Engineer: A tyrosine sits in a glycine-rich loop of WhiB, a transcriptional regulator from Actinomycetes and the target of this 80-residue minibinder.

Target: MPNSRITRFQREQLERAARFAESDGWELHLKVSDDERRNCAEVPVDVFFPNADEDSGERLIRAERERIAEQCRGCPVADECLAGALLRGERYGGWGGVGQPDFQRLSRIFRKLRQRGRLAEIGGEAA

Starting binder: SNKLVLTEKEKETILAWGKRMIVDLQRYDGGDSMEQFIEDATQSAFHFSVMALGLKLNKSQDKQLYEYIRDKIKEELAKQ

Predicted complex (target, then binder):
Amino acid sequence: MPNSRITRFQREQLERAARFAESDGWELHLKVSDDERRNCAEVPVDVFFPNADEDSGERLIRAERERIAEQCRGCPVADECLAGALLRGERYGGWGGVGQPDFQRLSRIFRKLRQRGRLAEIGGEAA
Amino acid sequence: SNKLVLTEKEKETILAWGKRMIVDLQRYDGGDSMEQFIEDATQSAFHFSVMALGLKLNKSQDKQLYEYIRDKIKEELAKQ
Repeated sequence: MPNSRITRFQREQLERAARFAESDGWELHLKVSDDERRNCAEVPVDVFFPNADEDSGERLIRAERERIAEQCRGCPVADECLAGALLRGERYGGWGGVGQPDFQRLSRIFRKLRQRGRLAEIGGEAA
Repeated sequence: SNKLVLTEKEKETILAWGKRMIVDLQRYDGGDSMEQFIEDATQSAFHFSVMALGLKLNKSQDKQLYEYIRDKIKEELAKQ
């Protein structure tokens, strides 16, 4: 399967998005924006910037992954947020609990799979 | 026809997201032209701002916000 080079983390996130492969990314955006229970309201400014004077890439990546995931824990529209962002072709920012650089890498993989008509294979439907 | 009105706190939040997109460029270069980067960064900052702040905008106000963000991103890039 083409996903043998996709990490377990990436596969899990792509599976969340694959449910919405036929959806409109803008409609998903509106759904998330209109849900009063969304977790992302009033994000503090300091969340926008890495606090890594230590600056080792691997440590920063793990810290950012954990921080962004925590912001979206339990959000009832997190999957829609992630899928909508991928369908709209977002490249920057954190969406549905997936932050950078994970999101940018995920977006590239999602785009390639969609262009090749292979997105359904990620959802475990390849069999 | 309908003028976009943002609070000062909303403006600060939106600008912080725009600045974050510029920082992300320095770390995650995708090989895009500067023009493409500006559009992608503006789009992401716009969508996230609307979603996170819960802004209820009509189409005219959407355009005004998009242009506001794009102009601010260009201003920040010019400071390099």

Analyst: That is target Tyr92, contacted by the binder's first two helices. Every structure and binding effect here, however plausible, is computed rather than measured.

Engineer: The first step is M51I. Which way does binding move?

Analyst: Upward, in the prediction. In helix 2, binder Met51 lies against target Val32, Cys81 and Trp95. Isoleucine meets target His29, Val32 and Ser33, keeping a backbone hydrogen bond to Arg38. Its branched shape may suit that helix better. M51I enters the parent sequence.

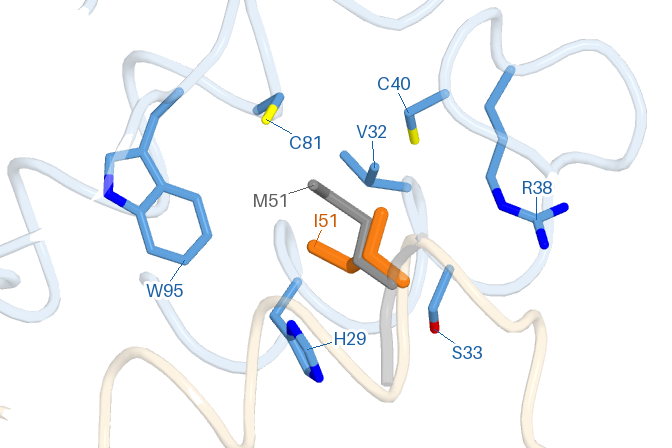
M51I, old side chain gray and new orange, with target residues including His29, Val32 and Trp95 in blue. The close-ups each come from a single predicted structure, whose polar contacts are dashed; the text goes by what most predictions agree on, which may be fewer bonds.

Engineer: How does D62N stack up against the parent sequence?

Analyst: Roughly level in predicted binding, so it is left out. Neither side chain at this helix 3 position holds a lasting target contact.

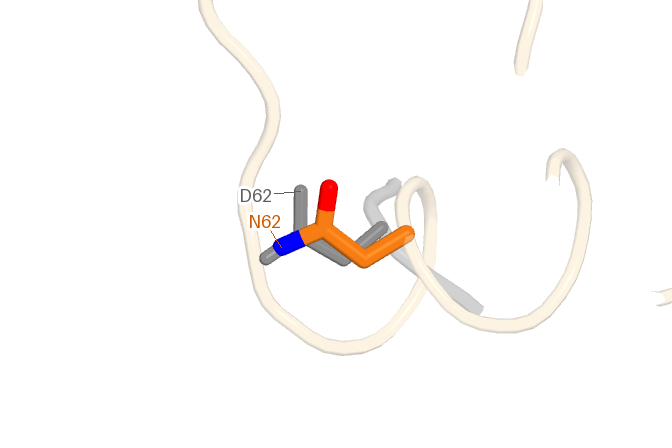
D62N, with no target residue close enough to draw.

Engineer: If I order W17Q+D24V+F37I+F48Y, should I expect better or worse binding?

Analyst: Expect far worse. The original side chains cover target Val45, Phe48, Phe49, Tyr92, Gly93 and Trp95, and the variant cannot be placed reliably. Added polarity may suit this largely nonpolar surface poorly, but no single mutation can be blamed.

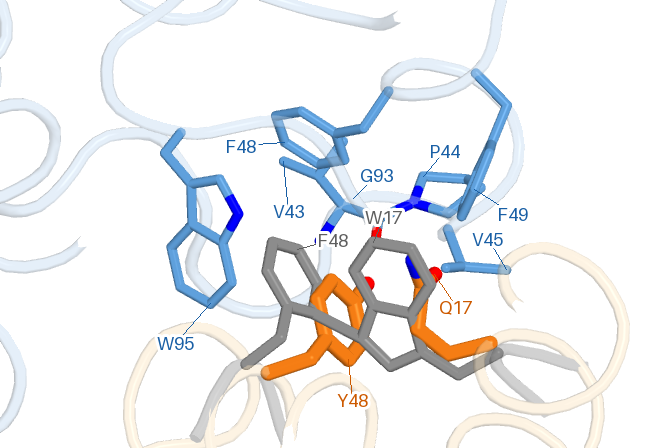
F48Y and W17Q laid onto the earlier pose, near target Val45, Phe48, Phe49 and Trp95.

Engineer: Where does D32L stand?

Analyst: Behind the parent sequence, as modelled. Binder Asp32, in a loop, forms a salt bridge with target Arg91, which leucine only grazes. Binder Phe37 and Asp40 also leave target Tyr92 as binder Leu25 and Asp29 reach it, so the cost may reflect this rearrangement as well as charge.

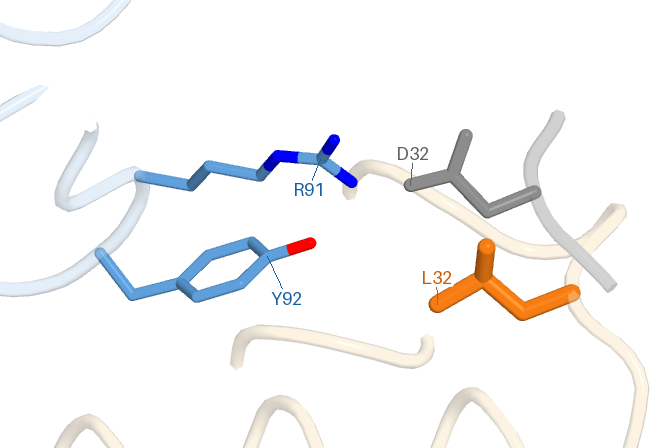
D32L beside target Arg91 and Tyr92.

Engineer: In which direction does Y28H take binding?

Analyst: Sharply downward, by prediction. Binder Tyr28, in helix 1, rests on target Pro101, and with histidine no dependable binding arrangement emerges. The smaller, more polar ring may cover the proline poorly.

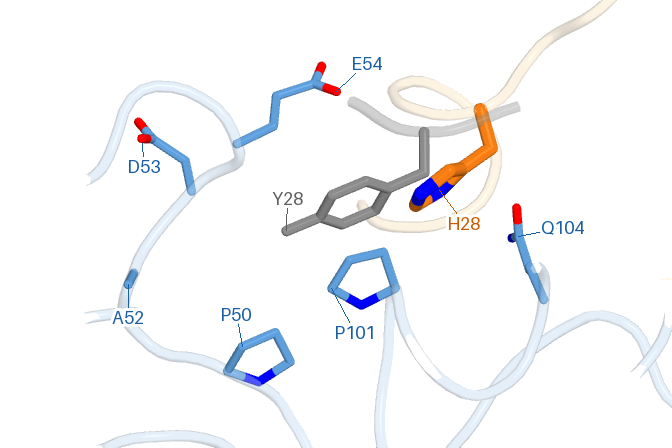
Y28H laid onto the earlier pose, near target Pro101 and Gln104.

Engineer: How does Y28Q+D29Y+D32W+F48W compare?

Analyst: Far behind in computed binding. It removes the ring on target Pro101 and an acid paired with target Arg91, and adds bulk against target Phe48 and Trp95. Any of these could matter, and the variant's placement is too uncertain to say which.

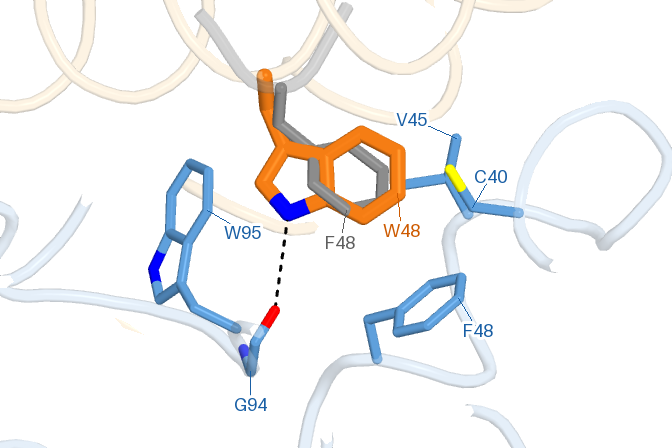
Binder F48W near target Cys40, Val45, Phe48 and Trp95.

Engineer: Does Q43M bind better or worse?

Analyst: Neither, it is predicted to be about the same. Binder Gln43, in helix 2, only skims target Arg88 and Glu90, and methionine skims just the latter. The parent sequence still carries M51I alone.

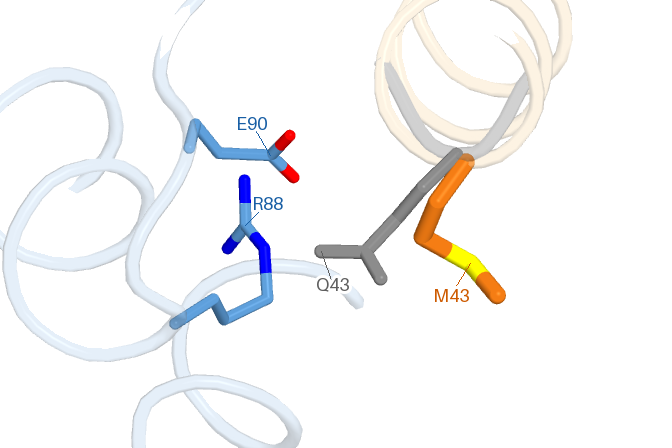
Q43M beside target Arg88 and Glu90.

Engineer: Where does W17F fall?

Analyst: Level in modelled binding, and it is not kept. In helix 1, phenylalanine retains tryptophan's contacts with target Val45 and Phe49 while losing Gly93, suggesting that the larger ring is dispensable.

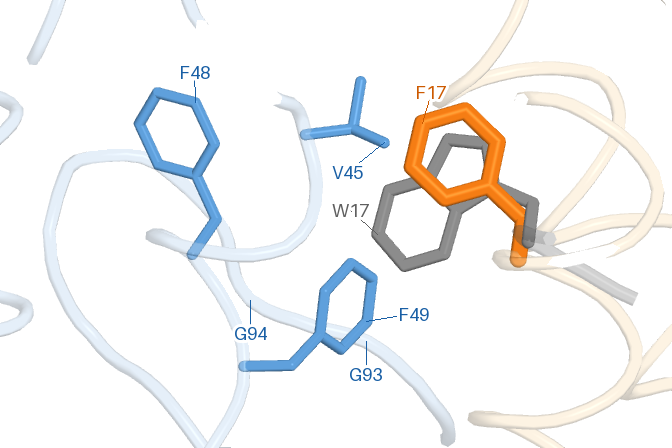
W17F near target Val45, Phe49 and Gly93.

Engineer: Which way does R20K+L25M+A52I shift binding?

Analyst: The predicted shift is upward. In helix 1, binder Lys20 trades arginine's hydrogen bond to the target Pro50 backbone for a salt bridge with Asp46, and binder Met25 reaches target Tyr92, where leucine had no stable contact. In helix 2, binder Ile52 settles against target Cys40 and Phe48, filling a spot alanine hardly reached. Credit cannot be divided, and all three join the parent sequence.

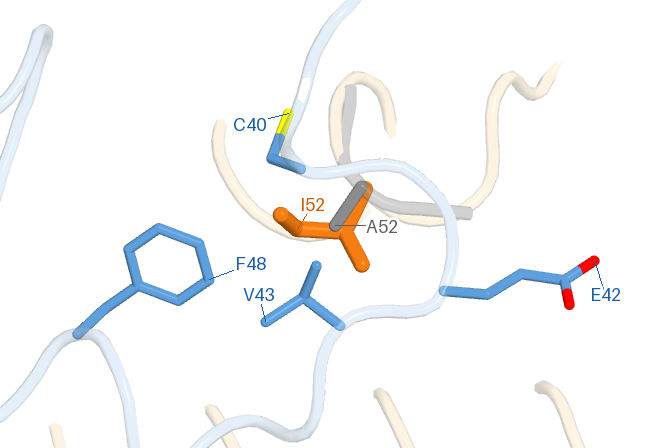
A52I near target Cys40, Glu42, Val43 and Phe48.

Engineer: How does I52V measure up?

Analyst: Roughly level, as computed. Valine keeps target Cys40, loses Phe48, and hydrogen-bonds through its backbone to Glu42 instead of Arg38. Either branched side chain seems adequate, and isoleucine stays.

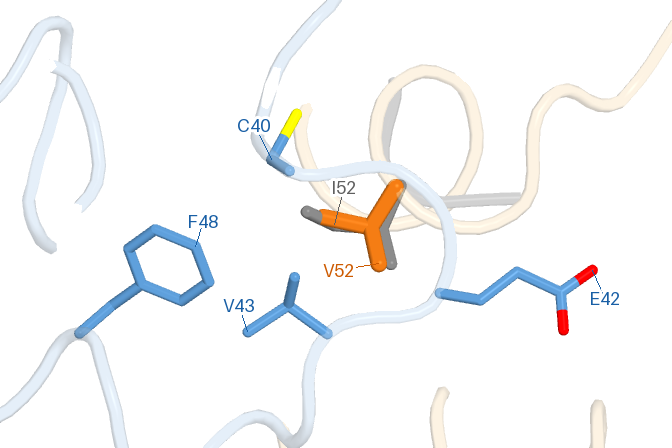
I52V near target Cys40, Glu42 and Phe48.

Engineer: Would W17V be a better or worse binder to order?

Analyst: Far better, the prediction says, and it joins the parent sequence. Tryptophan spans target Val45, Phe48 and Phe49, while valine touches only Val45. Meanwhile, binder Asp40, Ala41 and Ser44 gain contacts with target Arg91, Tyr92 and Glu90, respectively. Removing the ring, which phenylalanine did not do, may let helix 2 seat better.

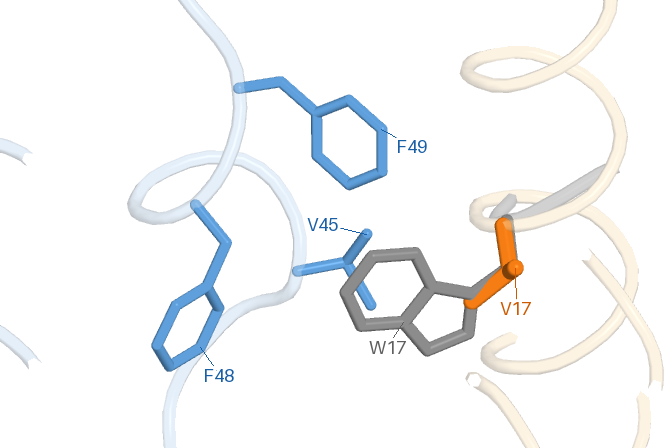
W17V beside target Val45, Phe48 and Phe49.

Engineer: Where does S1N+H47F+V50E stand?

Analyst: Level in predicted binding, so none is kept. In helix 2, binder Phe47 loses histidine's hydrogen bond to target Glu90 but reaches Trp26. Binder Glu50 hydrogen-bonds to target His29, where valine simply rested. These changes may offset each other, while binder position 1 stays out of the interface.

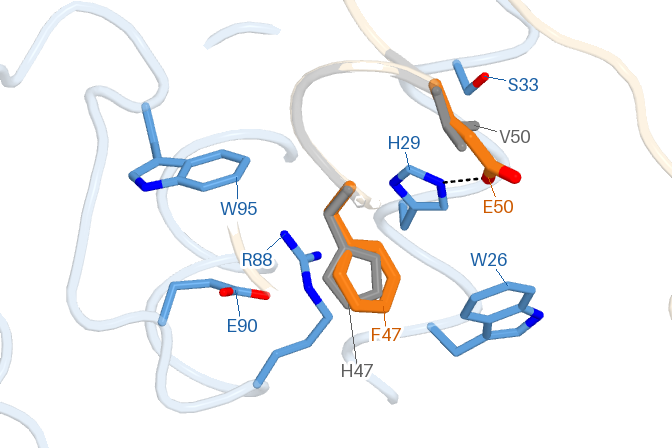
H47F and V50E near target Trp26, His29, Glu90 and Trp95.

Engineer: Does D62N move binding either way in this parent sequence?

Analyst: No change is predicted. Aspartate and asparagine both merely brush target Trp26, and aspartate stays.

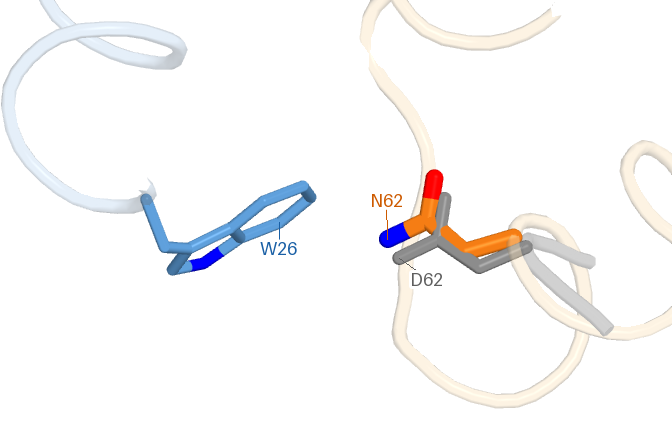
D62N beside target Trp26.

Engineer: How does A41F+S44Y+K56R stack up?

Analyst: Far behind, as modelled. Binder Ser44, in helix 2, hydrogen-bonds to target Glu90 and the backbone of Arg91 and Tyr92. Tyrosine replaces those bonds with packing. Binder Phe41 still meets target Tyr92, and binder Arg56 keeps the salt bridge to target Asp34. The lost bonds are a plausible cause, though not an isolated one.

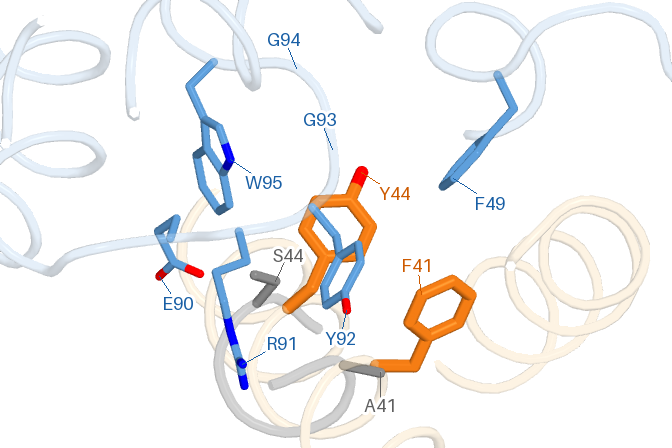
S44Y and A41F near target Glu90, Arg91, Tyr92 and Trp95.

Engineer: Is A41I+S44Y+V50T better or worse than the parent sequence?

Analyst: Worse; predicted binding drops. Binder Thr50 keeps valine's contact with target His29, binder Ile41 scarcely reaches target Tyr92, and the serine's hydrogen bonds vanish again. Both S44Y variants also enlarge binder position 41, so crowding at either place could contribute.

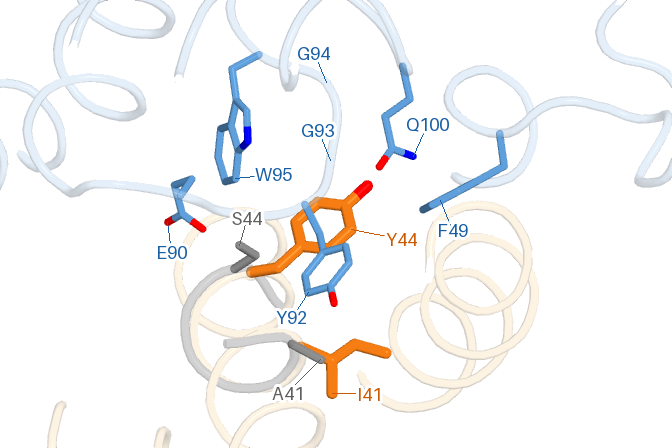
S44Y and A41I near target Glu90, Tyr92, Gly93 and Trp95.

Engineer: Where does D29G land?

Analyst: Level, by computation, and it is not adopted. In the binder loop, glycine gives up aspartate's salt bridge with target Arg91 and hydrogen bond to Tyr92. The contacts do not explain why this costs so little.

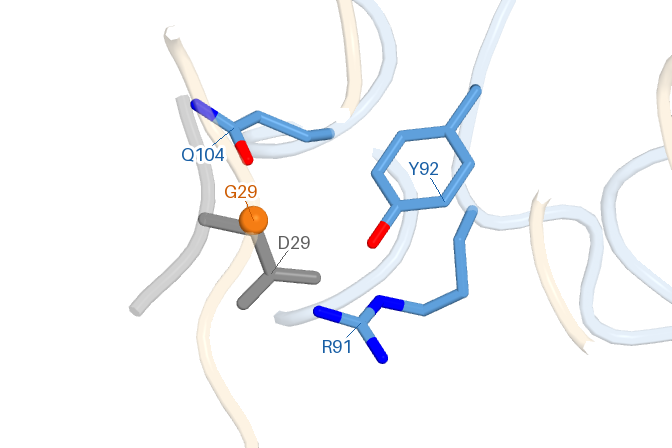
D29G near target Arg91, Tyr92 and Gln104.

Engineer: Which direction does binding take with D29G+D32L+F37R+V50R?

Analyst: Upward, in the prediction, and all four are kept. Binder Arg50 extends valine's contact with target His29, adding a hydrogen bond and reaching Trp26, as suits a long, cationic side chain among aromatic rings. Binder Gly29 and Leu32 give up salt bridges to target Arg91, though the leucine lies against it. Binder position 37 only grazes target Tyr92 before and after. D32L alone fared worse in an earlier parent sequence, so its effect may depend on context or be outweighed here.

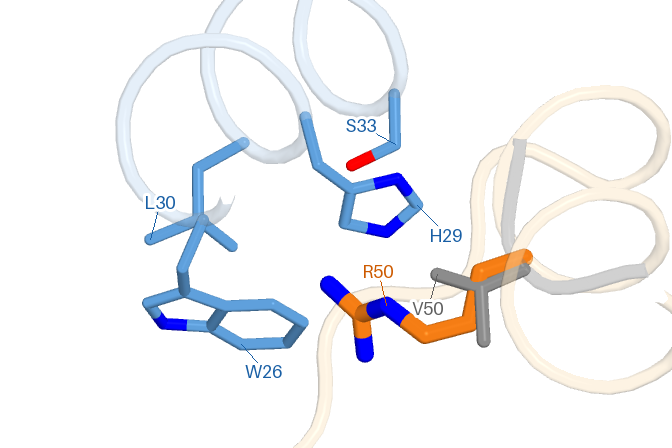
V50R near target Trp26, His29, Leu30 and Ser33.

Engineer: Which design is best overall?

Analyst: That one, carrying W17V+R20K+L25M+D29G+D32L+F37R+V50R+M51I+A52I. Its interface is confidently modelled, and it is predicted to bind far better than the start.

Final binder: SNKLVLTEKEKETILAVGKKMIVDMQRYGGGLSMEQRIEDATQSAFHFSRIILGLKLNKSQDKQLYEYIRDKIKEELAKQ

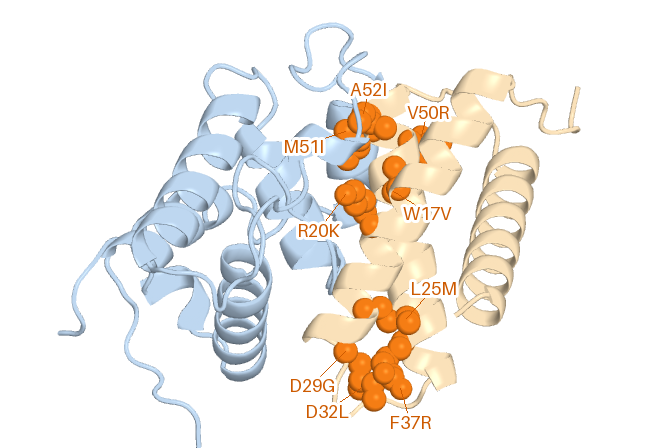
The final complex, target pale blue and binder pale orange, with side chains that differ from the start as orange spheres.

Engineer: What does this target want from a binder?

Analyst: On binder helix 1, the predictions favor a small, branched valine at 17 against target Val45, and tyrosine at 28 over target Pro101. Lysine at 20, facing target Asp46, and methionine at 25, on target Tyr92, are favored as part of a group.

On binder helix 2, they favor isoleucine at 51 against target His29 and Val32, and keeping a small alanine at 41 with a hydrogen-bonding serine at 44 beside the target's Tyr92 loop. Arginine at 50 and a branched nonpolar residue at 52 have support in combinations. The best design also retains binder Asp40 paired with target Arg91, and binder Phe48 among the target's aromatic rings.

The predictions disfavor histidine at binder position 28, bulk at 41 and 44 together, and leucine at 32 on its own. Both combinations that replace binder Phe48 fare very poorly too, although neither isolates that mutation.